Student: A binder has to cover a site's nonpolar groups without stranding its charged ones away from water. How does a nanobody manage that on the ferrous iron transporter FeoA-like domain-containing protein from Bacillota?

The target is: MSLSEIQIGQEATVRKIDLNLQTMHRLRALGMLEGTKVKVIQKKKNGTLVINLRGTRFALGKQISQNIEVSV

The starting nanobody is: DVQLVESGGGLVQAGGSLRVSCAASGRTDGLVITGWFRQAPGKEREFVAAIVLYDGSTYYADSVKGRFTISRDSAKNTVYLQMNSLKPEDTAVYYCAADEIYIEAQLARPSAYDYWGQGTQVTVSS

The predicted pose of the binder on its target:
Amino acid sequence: MSLSEIQIGQEATVRKIDLNLQTMHRLRALGMLEGTKVKVIQKKKNGTLVINLRGTRFALGKQISQNIEVSV
Amino acid sequence: DVQLVESGGGLVQAGGSLRVSCAASGRTDGLVITGWFRQAPGKEREFVAAIVLYDGSTYYADSVKGRFTISRDSAKNTVYLQMNSLKPEDTAVYYCAADEIYIEAQLARPSAYDYWGQGTQVTVSS
């Protein structure tokens, strides 16, 4: 399932980042790797997703969040 | 893809005001932050201001606080920078930048932004 489908307050584990190499590299440099746990904090009407990763809050546009595969 | 086009630059006297605009087009619904940077001749590109598109939060460099205001018109996909009390030191090319990832701790770094406009020249004469 994609990160964009996770409910607010739910934690998920990253399985695959299905994005171009530049975006994948940026996310990996920020600490998002396979097996990393992320928690969904907010979902905005425009599809923006706010997550917590190791205490750091990220906002991800919908094109990014729709292409991150996760498991609960 | 996303395209950013700045406009509104020009020549203005010290103490004057100018508003620059950044119009976004293309796949803009994934953008989460828009920022303004500036670059004077012989200097590195420096942060000016940013606005978080999903909640309207704003951030300013200390050198422009109280003089510059960043705002947006979401219906037009346009971000504005109102520059008041301009000084000769504000002379620079002003660049609009935007990104699909926002991290507060990195918002002032040019490397945090994937999309950039061509720049608009602002010249403040004494």

Tutor: All structures and binding effects here come from computer prediction, not from experiment. Residues are numbered sequentially along each chain, without an antibody scheme. Each mutant is compared with the parent sequence, the best design so far.

Student: What does E104P do in the binder's CDR3 loop?

Tutor: The modelled interface improves, and the mutation is kept. Glu104 has no steady partner, while Pro104 just grazes the target's Arg57. So little contact explains little; proline may help by stiffening the loop.

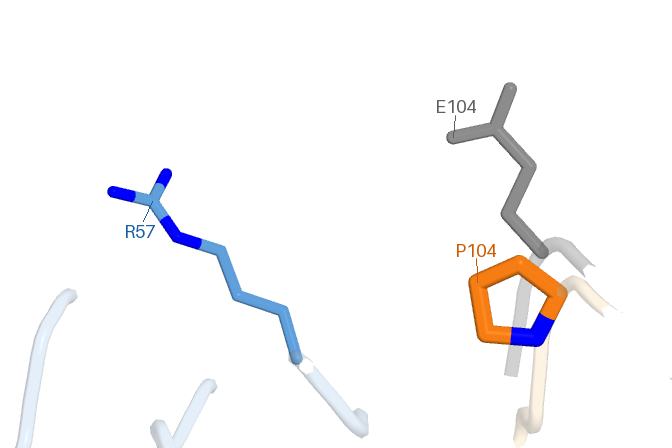
E104P beside target Arg57, with the old side chain gray, the new one orange and target residues blue. Each close-up shows one of several predicted models, with close polar atoms joined by dashes; only those that persist from model to model count as bonds in the text.

Student: And D29S+A112D+D114R, spanning CDR1 and CDR3?

Tutor: This mutant is expected to be a weaker binder and is dropped. Ser29 loses aspartate's salt bridge to target Lys62 and hydrogen bond to Gln63. Asp112 retains a backbone hydrogen bond to target Arg26, but Arg114 gives up a salt bridge there. The blame cannot be apportioned.

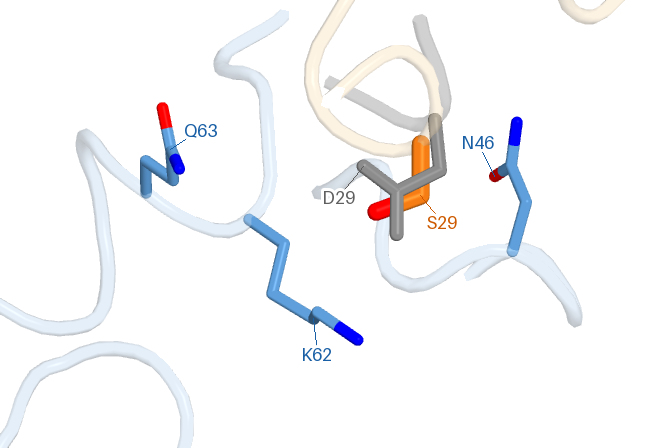
D29S with target Asn46, Lys62 and Gln63.

Student: What about Y54P in CDR2?

Tutor: The modelled interface deteriorates sharply. Tyr54 lies across the target's strand residues Lys44, Thr48, Val50 and Ala59, and with proline the prediction finds no reliable arrangement. Proline probably cannot replace that broad ring, and may also distort the loop.

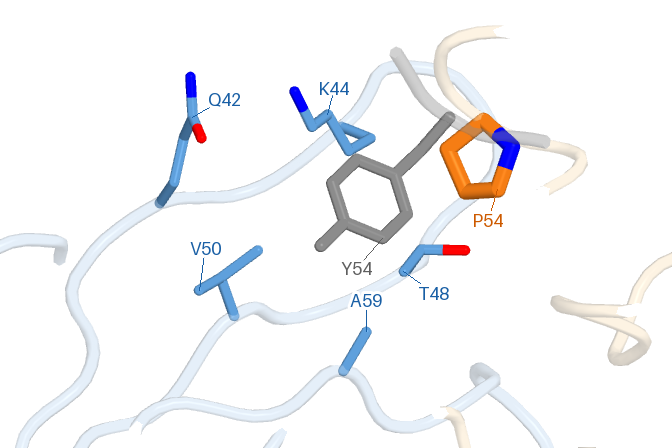
Y54P with target Lys44, Thr48, Val50 and Ala59.

Student: How does D114Q fare in CDR3?

Tutor: It is expected to be a stronger binder and becomes the parent sequence. Asp114 forms a salt bridge with target Arg26, whereas Gln114 only brushes Asn20, Gln22, Thr23 and Arg26. The contacts don't explain the gain, but that bridge appears dispensable.

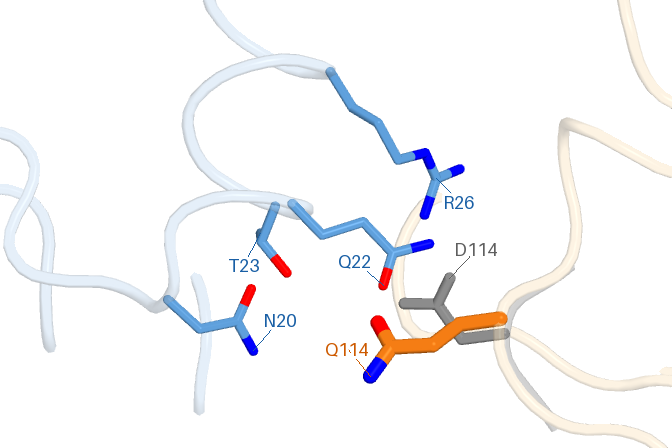
D114Q with target Asn20, Gln22, Thr23 and Arg26.

Student: And nearby A112G?

Tutor: The modelled interface is about as good as before, so the parent sequence stays. Alanine's backbone hydrogen bond to target Arg26 fades to a glancing contact with glycine, at no evident cost.

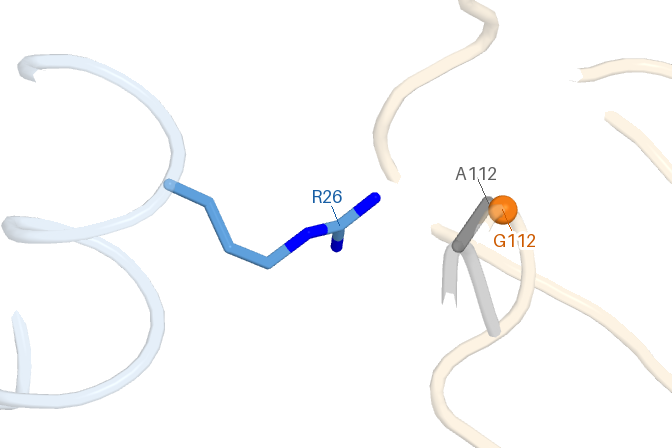
A112G with target Arg26.

Student: What happens with Q106R, also in CDR3?

Tutor: Predicted binding is essentially unchanged, and the mutation is not adopted. Both side chains merely skim the target's Leu30.

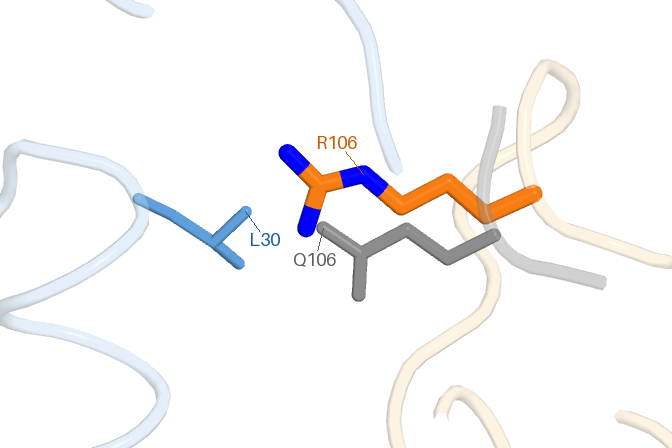
Q106R with target Leu30.

Student: What does V32Y do in CDR1?

Tutor: A much weaker binder is expected. Val32 rests against target Thr48, while the tyrosine mutant cannot be placed with confidence. The space plausibly fits a small branched side chain but not an aromatic ring.

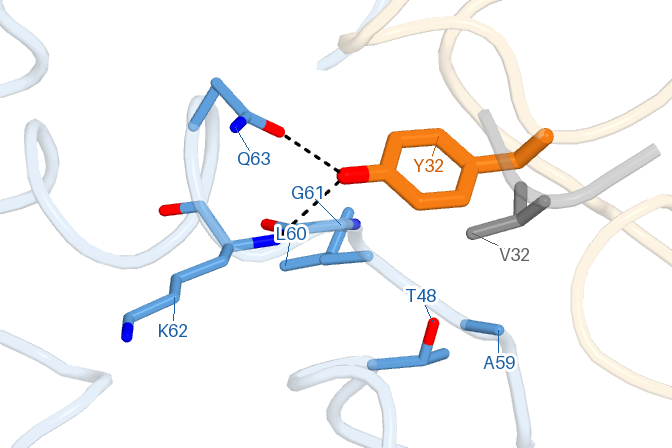
V32Y with target Thr48 and Ala59 through Gln63.

Student: And Y54Q+I103Q+Q106H?

Tutor: The modelled interface deteriorates greatly. Gln54 keeps contact with target Lys44 but loses Thr48 and Ala59. In CDR3, Gln103 meets target Phe58 as well as Leu30, and His106 has no steady partner. New contacts from binder Ile101 to target Leu30 and binder Gln114 to target Gln22 don't compensate. Losing the ring is a plausible cause, though not isolated here.

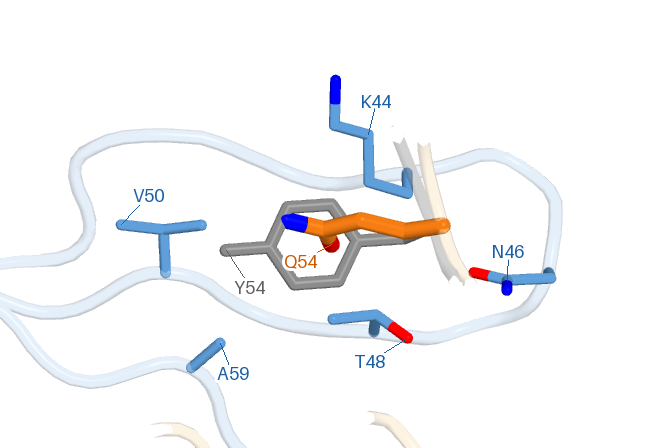
Y54Q with target Lys44, Thr48, Val50 and Ala59.

Student: What about I103A+Q106R+A112G?

Tutor: The modelled interface improves, and all three enter the parent sequence. Ala103 sits against target Leu30 and Phe58, where isoleucine in the parent meets only Leu30. Arg106 now settles onto Leu30, Gly112 keeps the backbone bond to target Arg26, and binder Val32 gains target Ala59. Since Q106R and A112G are each neutral alone, the smaller residue at 103 may allow closer seating, but the mutations could also act jointly.

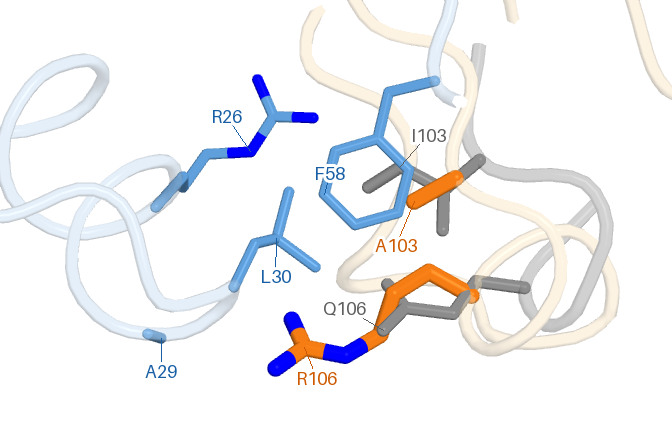
I103A+Q106R with target Arg26, Ala29, Leu30 and Phe58.

Student: How does E100Y fare in CDR3?

Tutor: This mutant is expected to be a stronger binder and is carried forward. Tyr100 preserves the main-chain hydrogen bond with target Gly61 and the contact with Ile64, and adds Gln63. Binder Ile101 also gains contact with Ile64. A ring probably covers this helical surface better than a carboxylate, which prefers water.

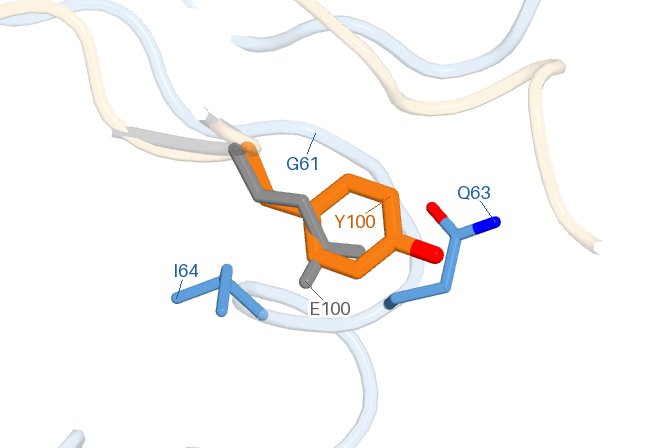
E100Y with target Gly61, Gln63 and Ile64.

Student: And restoring alanine with G112A?

Tutor: The modelled interface holds level, so glycine stays. Either residue bonds to target Arg26 through its backbone, and the methyl group seems immaterial.

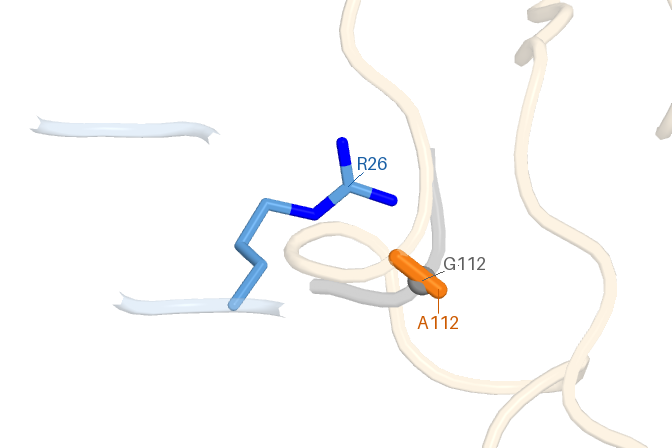
G112A with target Arg26.

Student: What does D99E do in CDR3?

Tutor: A weaker binder is expected. The salt bridge to target Arg26 survives, but binder Asp29 loses its hydrogen bond to target Gln63. The binder's Arg27, Ser111 and Gln114 gain contacts with the target's Gln63, Arg26 and Gln22, respectively. The extra methylene may shift the loops into a poorer fit.

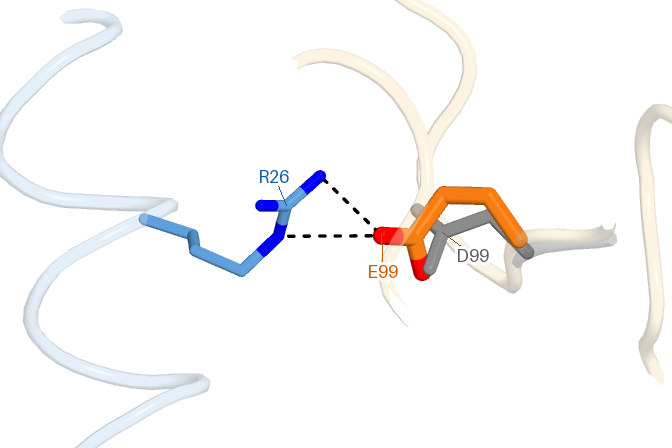
D99E with target Arg26.

Student: What about Y54K?

Tutor: The modelled interface deteriorates severely. Lys54 touches target Lys44 but abandons Thr48, Val50 and Ala59. A thin, flexible chain covers less than a ring, and the like charges may repel.

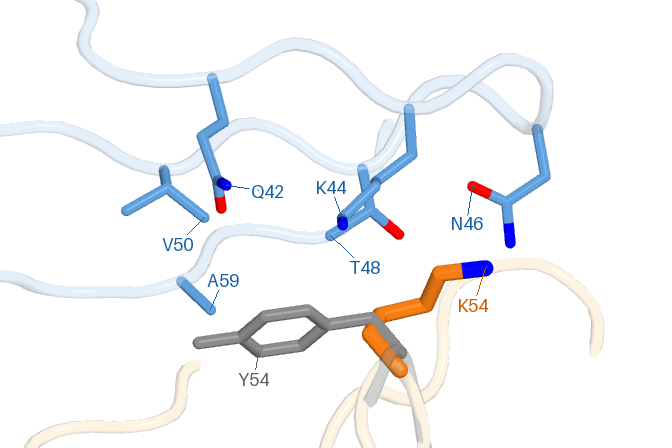
Y54K with target Lys44, Thr48, Val50 and Ala59.

Student: And G112R?

Tutor: It is expected to be a weaker binder. The backbone bond to target Arg26 persists, so the contacts offer no explanation. Added bulk or positive charge near that arginine might be responsible.

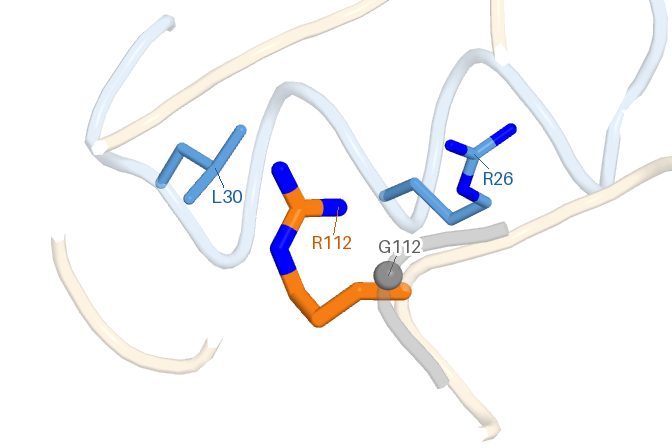
G112R with target Arg26 and Leu30.

Student: How does P104D fare?

Tutor: The modelled interface deteriorates a great deal. In this parent sequence Pro104 leans on target Phe58, while aspartate finds no lasting contact. Both acids at this position do worse than proline, suggesting a preference for its rigid, nonpolar ring.

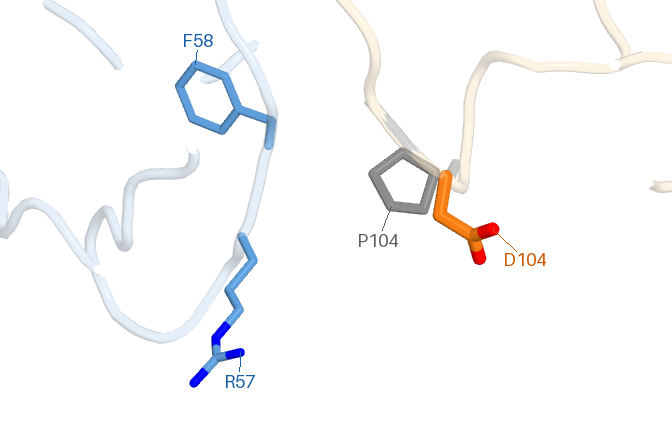
P104D with target Arg57 and Phe58.

Student: What happens with D29A+Y54F+Y100R?

Tutor: The combination is expected to be a weaker binder. Ala29 loses the salt bridge to target Lys62 and the backbone bond to Asn46, though its backbone bonds to Gln63. Phe54 keeps tyrosine's partners. Arg100 retains the old contacts and adds a hydrogen bond to target Gln63, while binder Pro104 gains target Thr56. The lost bridge is a reasonable suspect, but no mutation is tested separately.

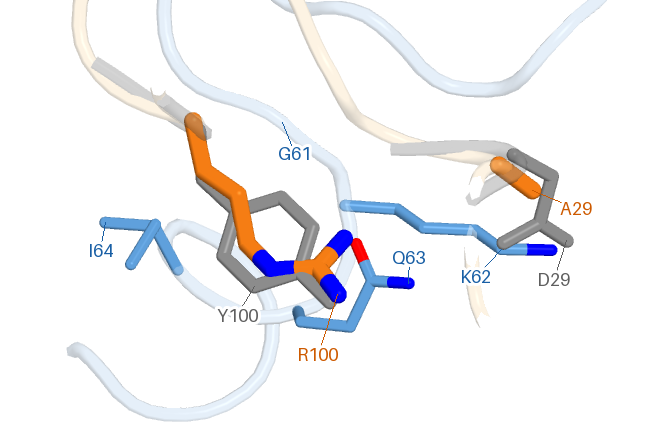
D29A+Y100R with target Gly61, Lys62, Gln63 and Ile64.

Student: Which design comes out best overall?

Tutor: The one carrying E100Y+I103A+E104P+Q106R+A112G+D114Q, all in CDR3. It is expected to be a much stronger binder than the starting nanobody, and its interface is predicted with confidence.

Its sequence is: DVQLVESGGGLVQAGGSLRVSCAASGRTDGLVITGWFRQAPGKEREFVAAIVLYDGSTYYADSVKGRFTISRDSAKNTVYLQMNSLKPEDTAVYYCAADYIYAPARLARPSGYQYWGQGTQVTVSS

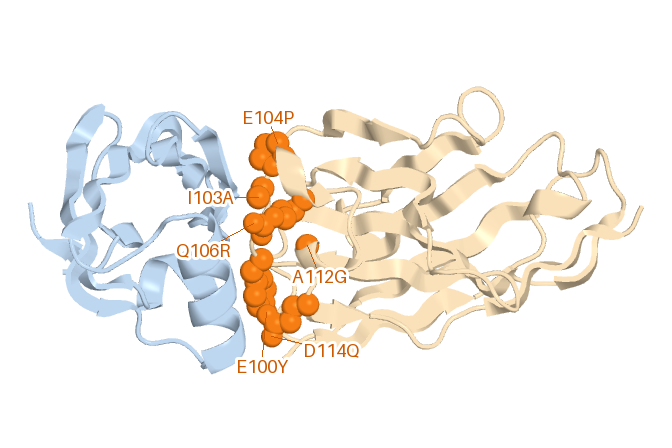
The whole final complex, with the target pale blue, the binder pale orange and side chains that differ from the start as orange spheres.

Student: So what does this target want from a binder?

Tutor: The predictions favor a CDR3 whose backbone, at 100 and 102, pairs with the target's Gly61 and Ala59, surrounded by largely nonpolar contacts. Binder Tyr100 covers target Gln63 and Ile64, and binder Ile101 meets target Leu27, Leu60 and Ile64. The binder's compact Ala103 and Pro104 sit against target Phe58.

Outside CDR3, they favor an aromatic ring at binder position 54 over the target's strands, and a small side chain such as valine at 32. The binder's Asp29 and Asp99 pair with target Lys62 and Arg26, yet neutral glutamine does better than aspartate at 114, so not every salt bridge pays. Glycine or alanine suits 112.

On the binder, they argue against proline or lysine at 54, tyrosine at 32, an acid at 104, a longer acid at 99 and arginine at 112.